# An antibody Fv against an antibiotic biosynthesis monooxygenase

A glutamate on a helix marks this site on an antibiotic biosynthesis monooxygenase from Actinomycetes. In the starting model, a lysine, a tyrosine and a serine of the antibody all converged on it. Every structure and outcome here is a computer prediction, and none was measured.

Target sequence: MLVYLTITEADAAAVTDAYHRISTELAGTPGLLGNELLRGAGDSGAVLSEWESFAAFRTWEHGMAHRGATSPLRPYQDASRGKVFEVFEVAAAHRAPGAE

Starting design: VH: DVQLQESGPSLVKPSQTLSLTCSVTGDSVSDGRWSWIRKFPGNRLEYMGYVKYNGNTAYNPSLKSRISITRDTSKNQYYLDLNSVTTEDTATYYCANDYTLYWGQGTLVTVSA VL: DIVLTQSPATLSVTPGNSVSLSCRASQSYFNLVHWYQQKSHESPRLLIKYASTLESGIPSRFRGRGRGTRFRLSINSVETEDFGMYFCQQITSNGATFGGGTKLEIK

The two are predicted to dock like this:
Amino acid sequence: MLVYLTITEADAAAVTDAYHRISTELAGTPGLLGNELLRGAGDSGAVLSEWESFAAFRTWEHGMAHRGATSPLRPYQDASRGKVFEVFEVAAAHRAPGAE
Amino acid sequence: DVQLQESGPSLVKPSQTLSLTCSVTGDSVSDGRWSWIRKFPGNRLEYMGYVKYNGNTAYNPSLKSRISITRDTSKNQYYLDLNSVTTEDTATYYCANDYTLYWGQGTLVTVSA
Amino acid sequence: DIVLTQSPATLSVTPGNSVSLSCRASQSYFNLVHWYQQKSHESPRLLIKYASTLESGIPSRFRGRGRGTRFRLSINSVETEDFGMYFCQQITSNGATFGGGTKLEIK
């Protein structure tokens, strides 16, 4: 799952704090492998979360905890694409040895 | 500037309830995750539990029958109640924010007859 | 239940040498591990947050590393002010757990 954000220089610390809060709320979620806070060019950013399966993601998506866990990022969400997040299934991957 | 300050009695008798207050300035108790932690003689740290922004609580299983953590958002305070104390509850008690990692200065509570 | 196991329990070192302290979690909860220093009669002092981020005001000789279930705190060129207790903390959605501590003492 990829959550789109707008991260200004003025907001950078607050977004990082919000990201850490979400990670605390999500720690121990079944099937969640991890997440990353990404900074792009200009003010673009995202949170990338990786799930062991699409079923695990859907279980979390329908759970009550989902609504509370993402609240801290809501002020920074970028809806310019018509959606604030997108979900992708991994079709193929290559991973470096020992990257885990 | 965020500040957490513990207050309450320094001496409590066995079998009574230990009640502490954490007063928060520079941050809002209605947002965040607010915890109590204690340090025993011998420097062992124990996480006691939390109350968070949505009112949900979680408690250390070893304390679950005796502990209550509550808040008053209008006073910007949150509280610890620990029932039926014994001398083994003698410790320095800290309030803390689990997200920002700010701690209070701590207050020593002695449980003695 | 989460268990944090710190090792060694005691570590004797001559000032100027480097040390590494271990913290092992019974379960993986991302990098939500923090390191504290605790000197006699003082409150715990945050050193490292989120496994590897140095807290403001902490000397750069302190370094955190690790992920998953294995975390380390390194102190490069130990100074006399560094002696004391060191604790790791793991935070989860259900609370937190502290390790039993490592005592860093003069050799």

Numbering runs sequentially along each chain, without an antibody numbering scheme. That glutamate is target Glu25, and a loop from Ala27 to Leu32 follows its helix. Each variant was built from and compared with the reference, the best design up to that point.

## Variant 1

The substitutions were heavy-chain Arg33→Thr / light-chain Tyr50→Gln / light-chain Ser93→Arg. Arg33 had grazed target Thr24, and Tyr50 had rested on target His20. Ser93 had lain against target Glu25 and shared a backbone hydrogen bond with target Thr24.

Predicted affinity fell sharply. No reliable pose emerged, so contacts could not explain the loss.

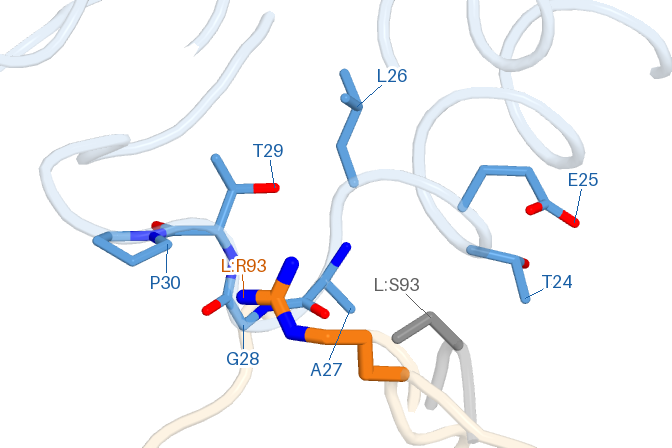
Light-chain Ser93→Arg is laid onto the reference pose near target Thr24 and Glu25, with the old side chain gray, the new one orange and the target blue. These views use one predicted model apiece and draw its polar contacts as dashes; the description keeps to bonds found in a majority of the models.

## Variant 2

Heavy-chain Arg33→Gly / Tyr53→Lys replaced the arginine near target Thr24 and a CDR-H2 tyrosine that had hydrogen-bonded to the backbone of target Gly68.

This was expected to be a much weaker binder, and its placement was uncertain. Glycine may have loosened CDR-H1, but neither substitution was tested alone.

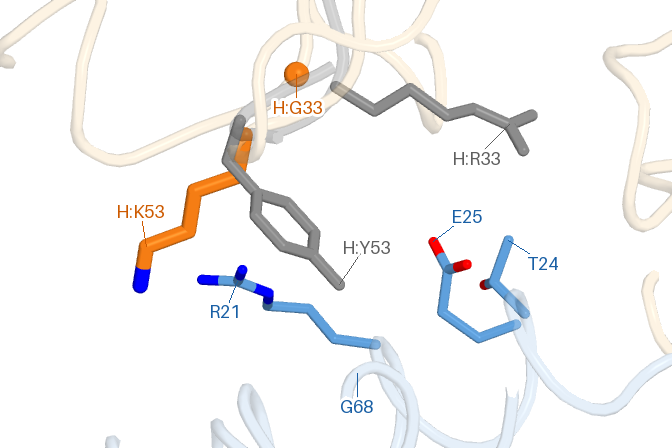
Heavy-chain Arg33→Gly / Tyr53→Lys is overlaid on the reference pose beside target Thr24, Glu25 and Gly68.

## Variant 3

In light-chain Phe30→Leu / Ala51→Val / Ile91→Val, the CDR-L1 phenylalanine had covered target Leu26, Ala27, Leu32 and Gly34. Ile91 had brushed target Thr24, while Ala51 had made no lasting contact.

Predicted affinity rose, and the variant became the reference. Leu30 kept the phenylalanine's partners and added target Ser23. Val91 lightly touched target Thr24 and Ala27, Val51 still lacked a steady partner, and light-chain Ser93 gained a backbone hydrogen bond with target Ala27. The smaller leucine may have fitted the end of the helix better, although the credit belongs to the set.

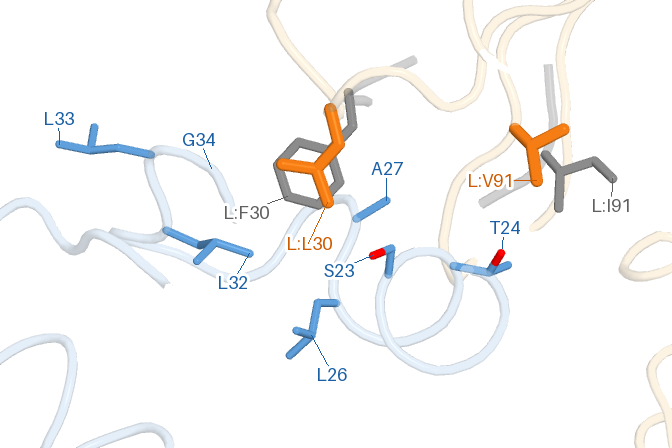
Light-chain Phe30→Leu / Ile91→Val appears with target Ser23, Thr24, Leu26, Ala27 and Leu32.

## Variant 4

Heavy-chain Arg33→Glu / light-chain Tyr50→Leu reversed a charge near target Thr24 and removed the ring lying on target His20.

The pair was predicted to impair binding severely. Without a dependable pose, repulsion between the new glutamate and target Glu25 remained only a possibility.

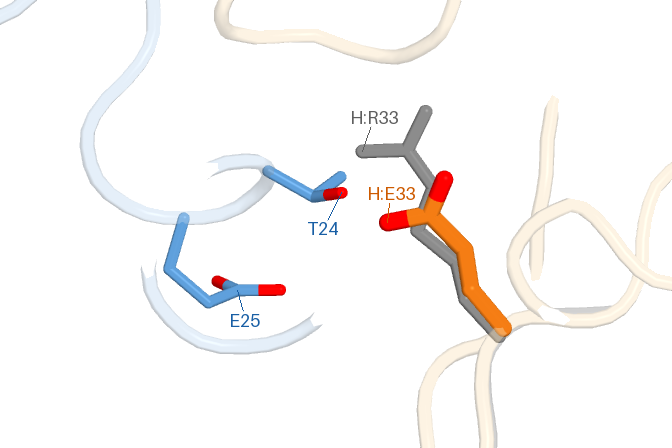
Heavy-chain Arg33→Glu is placed on the reference pose next to target Thr24 and Glu25.

## Variant 5

Next came heavy-chain Tyr99→Arg / light-chain Tyr29→Gln / light-chain Leu32→Ile. Tyr99, in CDR-H3, had pressed against target Arg21 and Thr24 and hydrogen-bonded to Glu25. Tyr29 had covered target Ala27 and Gly28, and the leucine had met target Ser23 and Thr24.

Predicted affinity was far lower. Arg99 stayed against target Arg21 and formed a salt bridge with target Asp17, but lost the bond to Glu25. Gln29 only skimmed the loop, whereas Ile32 kept the leucine's contacts. The new salt bridge apparently could not make up for the missing tyrosines.

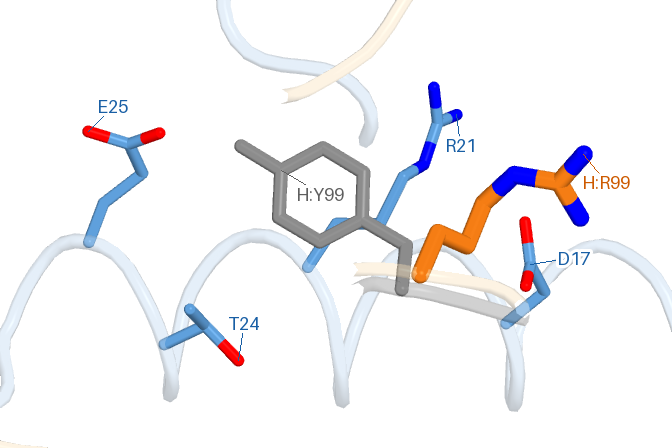
Heavy-chain Tyr99→Arg is shown with target Asp17, Arg21, Thr24 and Glu25.

## Variant 6

Heavy-chain Asp31→Lys / light-chain Tyr29→Phe / light-chain Tyr50→Leu changed the salt-bridge partner of target Arg21, along with the tyrosines on the target's Ala27–Gly28 stretch and His20.

Predicted affinity dropped steeply, and no trustworthy pose was found. A lysine facing arginine could be repelled, though the other substitutions may also have mattered.

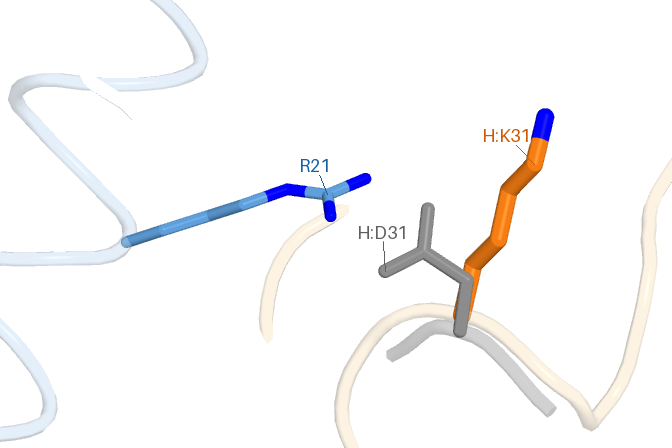
Heavy-chain Asp31→Lys is superimposed on the reference pose by target Arg21.

## Variant 7

Heavy-chain Asp31→Phe / heavy-chain Tyr99→Gly / light-chain Tyr29→Asp replaced the acid paired with target Arg21, the tyrosine bonded to target Glu25 and the ring over target Ala27 and Gly28.

A far weaker binder was expected. Its position was unresolved, plausibly because it had given up contacts with both helix and loop.

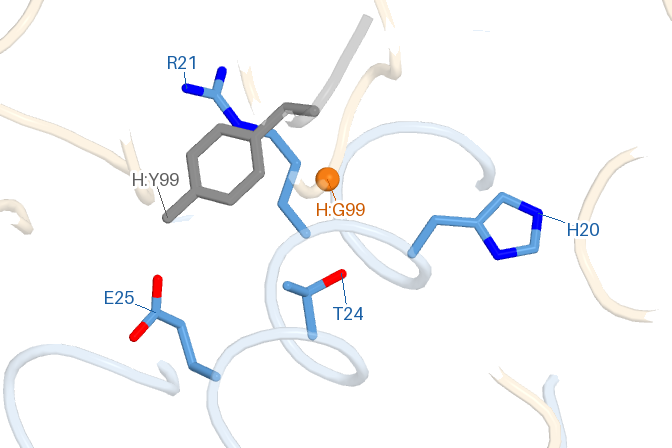
Heavy-chain Tyr99→Gly is drawn with target His20, Arg21, Thr24 and Glu25.

## Variant 8

Heavy-chain Asp31→Ile / Tyr99→Asp altered residues that had both engaged target Arg21, with the tyrosine also reaching Thr24 and Glu25.

These substitutions were predicted to impair binding greatly and gave no settled pose. Isoleucine cannot form a salt bridge, and aspartate offers little packing surface, so either could have contributed.

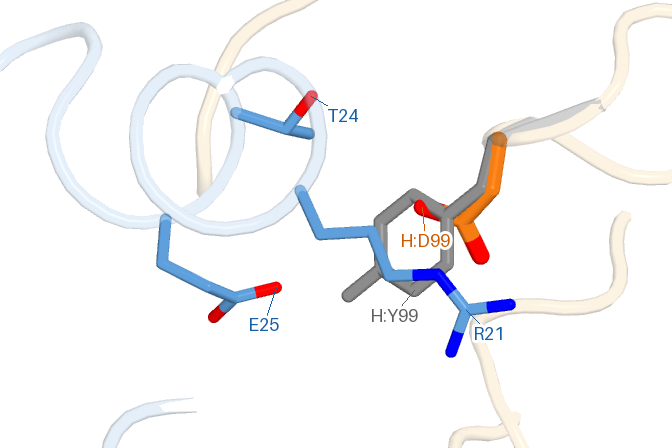
Heavy-chain Tyr99→Asp is laid onto the reference pose near target Arg21, Thr24 and Glu25.

## Variant 9

Heavy-chain Tyr99→Phe / light-chain Leu32→Gly took the hydroxyl from the tyrosine bonded to target Glu25 and deleted the side chain against target Ser23 and Thr24.

Predicted affinity fell a long way. Phe99 lay against target Arg21, Thr24 and Glu25 without the hydrogen bond, and Gly32 had no stable contact. Light-chain Leu30 lost target Ser23, Leu26 and Ala27, although heavy-chain Tyr53 now bonded to target Glu25 and light-chain Val91 settled on target Thr24. Glycine may have left CDR-L1 poorly supported, but its effect could not be separated from that of the missing hydroxyl.

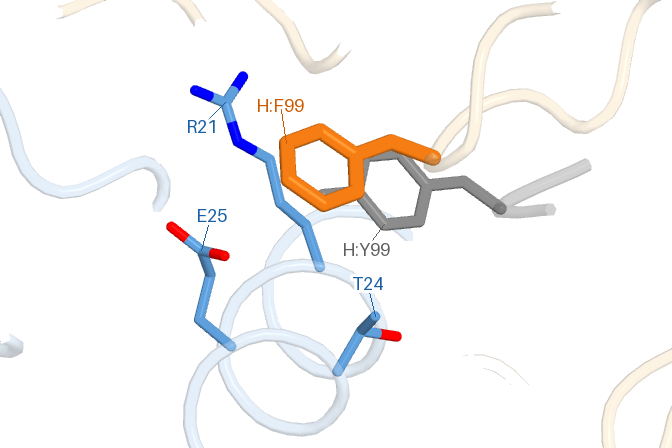
Heavy-chain Tyr99→Phe is seen beside target Arg21, Thr24 and Glu25.

## Variant 10

Light-chain Leu32→Ile / Thr92→Ser reshaped the side chain on target Ser23 and Thr24 and trimmed a CDR-L3 residue that had grazed target Thr24 and Ala27.

The variant was expected to be a stronger binder and became the reference. Ile32 met target Ser23 and Ala27, and Ser92 also rested on Ala27. Heavy-chain Arg33 gained a salt bridge with target Glu25, while light-chain Tyr29 spread onto target Thr29 and Pro30. In exchange, light-chain Leu30 lost target Ser23 and Leu26, and light-chain Ser93 lost its bond to target Ala27. Together, these small changes seem to have reseated the antibody.

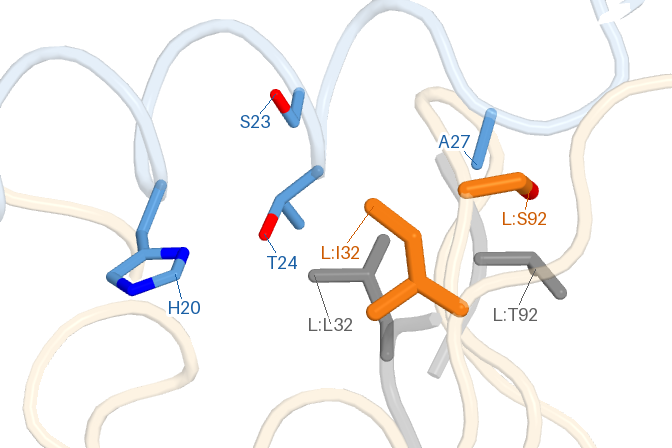
Light-chain Leu32→Ile / Thr92→Ser is shown with target His20, Ser23, Thr24 and Ala27.

## Variant 11

Light-chain Tyr29→Lys / Leu30→Tyr changed neighbours in CDR-L1. Tyr29 had lain along target Gly28 through Leu32 and hydrogen-bonded to target Glu52. Leu30 had touched target Ala27, Leu32 and Gly34, with backbone hydrogen bonds to target Gly28 and Leu32.

Predicted affinity was much lower. Lys29 retained only target Gly28, and Tyr30 added target Leu33 but lost the backbone bonds. A ring at position 30 apparently could not stand in for one at 29.

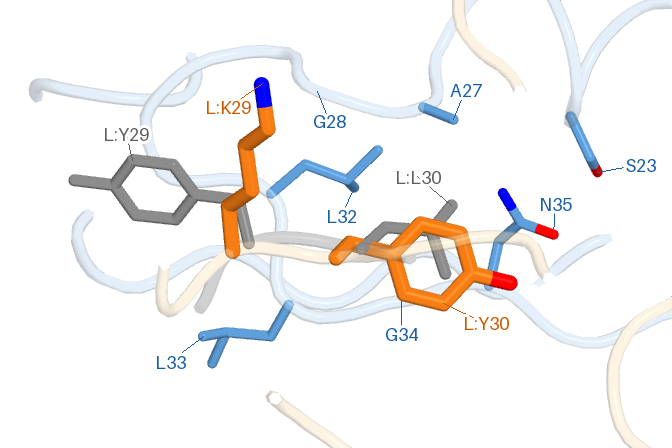
Light-chain Tyr29→Lys / Leu30→Tyr appears with target Ala27, Gly28, Leu32, Leu33 and Gly34.

## Variant 12

Heavy-chain Gly32→Ala / light-chain Tyr29→Glu enlarged a residue that had brushed target Arg21 and replaced the tyrosine spanning the target loop and Glu52.

The changes were predicted to impair binding heavily. Glu29 scarcely reached target Gly28, and Ala32 held no contact. Heavy-chain Asp31 lost its salt bridge and light-chain Leu30 lost target Ala27 and Gly28, though light-chain Ser93 regained its bond to Ala27. Lost ring packing was a likely cause, perhaps compounded by repulsion from target Glu52.

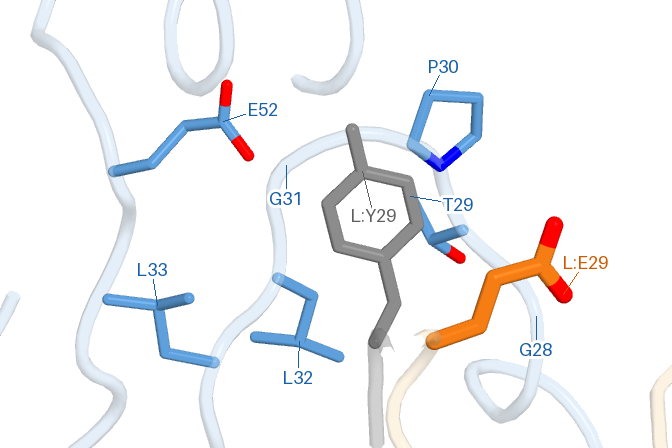
Light-chain Tyr29→Glu is drawn with target Gly28 through Leu33 and Glu52.

## Variant 13

Light-chain Tyr29→Leu / Leu30→Pro exchanged the ring along the target loop and the residue whose backbone had bonded to target Gly28 and Leu32.

Predicted affinity fell markedly. Leu29 found no steady partner, and Pro30 only grazed target Ala27. Heavy-chain Arg33 lost its salt bridge, while light-chain Ser93 traded packing on target Glu25 for hydrogen bonding to Ala27. Proline has no backbone NH and may have disrupted pairing with the loop, on top of the loss of the ring.

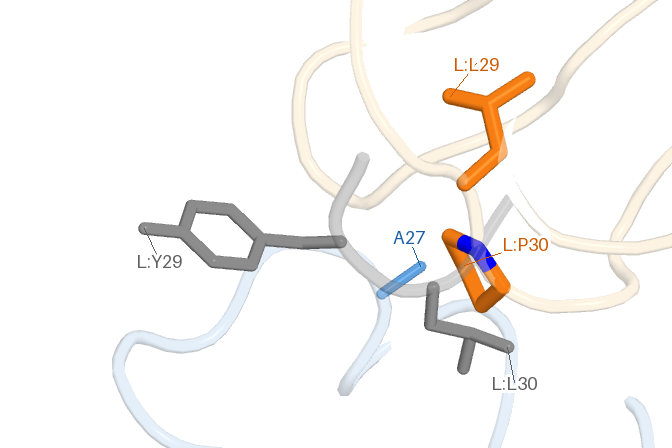
Light-chain Tyr29→Leu / Leu30→Pro is shown near target Ala27, with the old binder laid onto the new pose.

## Variant 14

This variant carried heavy-chain Tyr99→Asp / light-chain Leu30→Met / light-chain Val91→Gln. Tyr99 had engaged target Arg21 and Glu25, Leu30 the target loop, and Val91 target Thr24.

It was expected to be a weaker binder, by a clear but not large margin. Asp99 formed a salt bridge with target Arg21 but left Glu25, and heavy-chain Arg33 lost its bridge to that glutamate. Met30 kept the backbone bonds and traded target Ala27 for Ser23, Leu26 and Asn35, while Gln91 made only glancing contact. The preserved pairing with the loop may have cushioned the losses around Glu25.

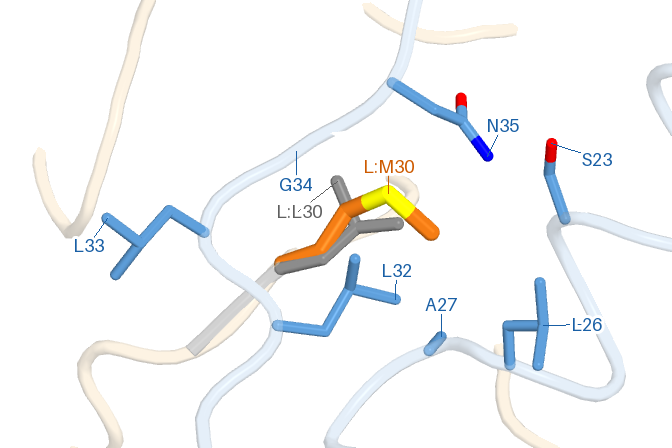
Light-chain Leu30→Met is seen among target Ser23, Leu26, Leu32, Gly34 and Asn35.

## Variant 15

Heavy-chain Arg33→Ser / heavy-chain Tyr99→Asp / light-chain Tyr29→Asn replaced the arginine and tyrosine holding target Glu25, together with the ring on the target loop.

Predicted affinity was far below that of the reference. No credible pose was obtained, possibly because helix and loop contacts were weakened together.

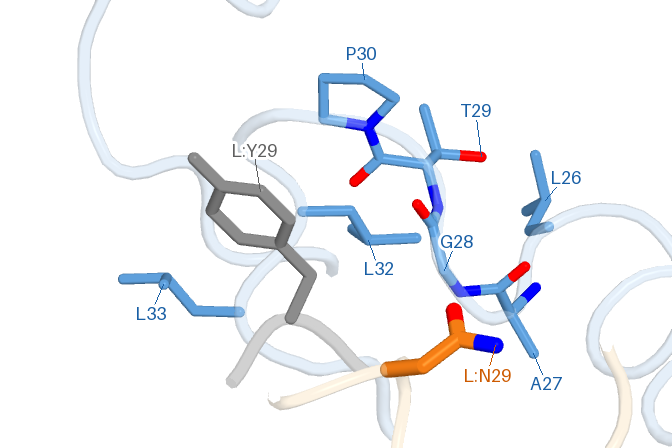
Light-chain Tyr29→Asn is overlaid on the reference pose beside target Leu26 through Pro30.

## What the predictions favor

The best design was variant 10, which carried light-chain Phe30→Leu / Leu32→Ile / Ala51→Val / Ile91→Val / Thr92→Ser and an unchanged heavy chain. Its predicted affinity was far higher than that of the starting design, and its interface was modelled with moderate confidence.

Final design: VH: DVQLQESGPSLVKPSQTLSLTCSVTGDSVSDGRWSWIRKFPGNRLEYMGYVKYNGNTAYNPSLKSRISITRDTSKNQYYLDLNSVTTEDTATYYCANDYTLYWGQGTLVTVSA VL: DIVLTQSPATLSVTPGNSVSLSCRASQSYLNIVHWYQQKSHESPRLLIKYVSTLESGIPSRFRGRGRGTRFRLSINSVETEDFGMYFCQQVSSNGATFGGGTKLEIK

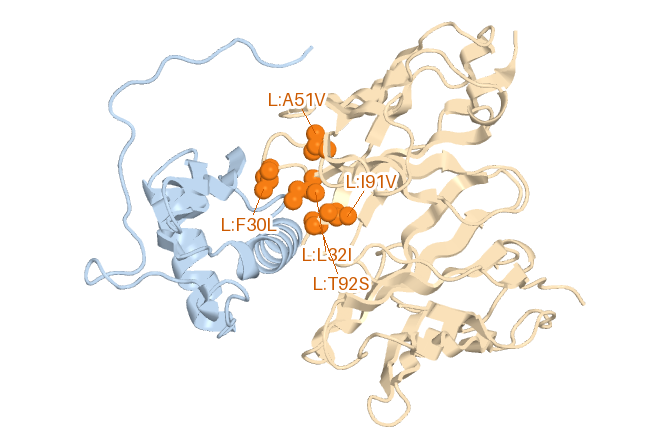
The whole final complex is shown with the target pale blue, the binder pale orange and the side chains that differ from the start as orange spheres.

At the target helix, the predictions favor complementary charge and hydrogen bonding. Heavy-chain Asp31 faced target Arg21, heavy-chain Arg33 and Lys52 faced target Glu25, and heavy-chain Tyr99 spanned both target residues. Light-chain Tyr50 covered target His20, and light-chain Ser93 bonded to the backbone of target Thr24. Elsewhere, light-chain framework Arg70 and Arg72 paired with target Glu100, although neither was varied.

At the target loop, they favor tyrosine at light-chain 29 and, at 30, an aliphatic residue such as leucine that preserves backbone pairing. Compact light-chain Ile32, Val91 and Ser92 suited the surface formed by target Ser23, Thr24 and Ala27.

Because substitutions always came in groups, these preferences are inferences. With that limit, the predictions argue against reversing the CDR-H1 charges, replacing the interface tyrosines, or putting proline at light-chain 30 or glycine at light-chain 32.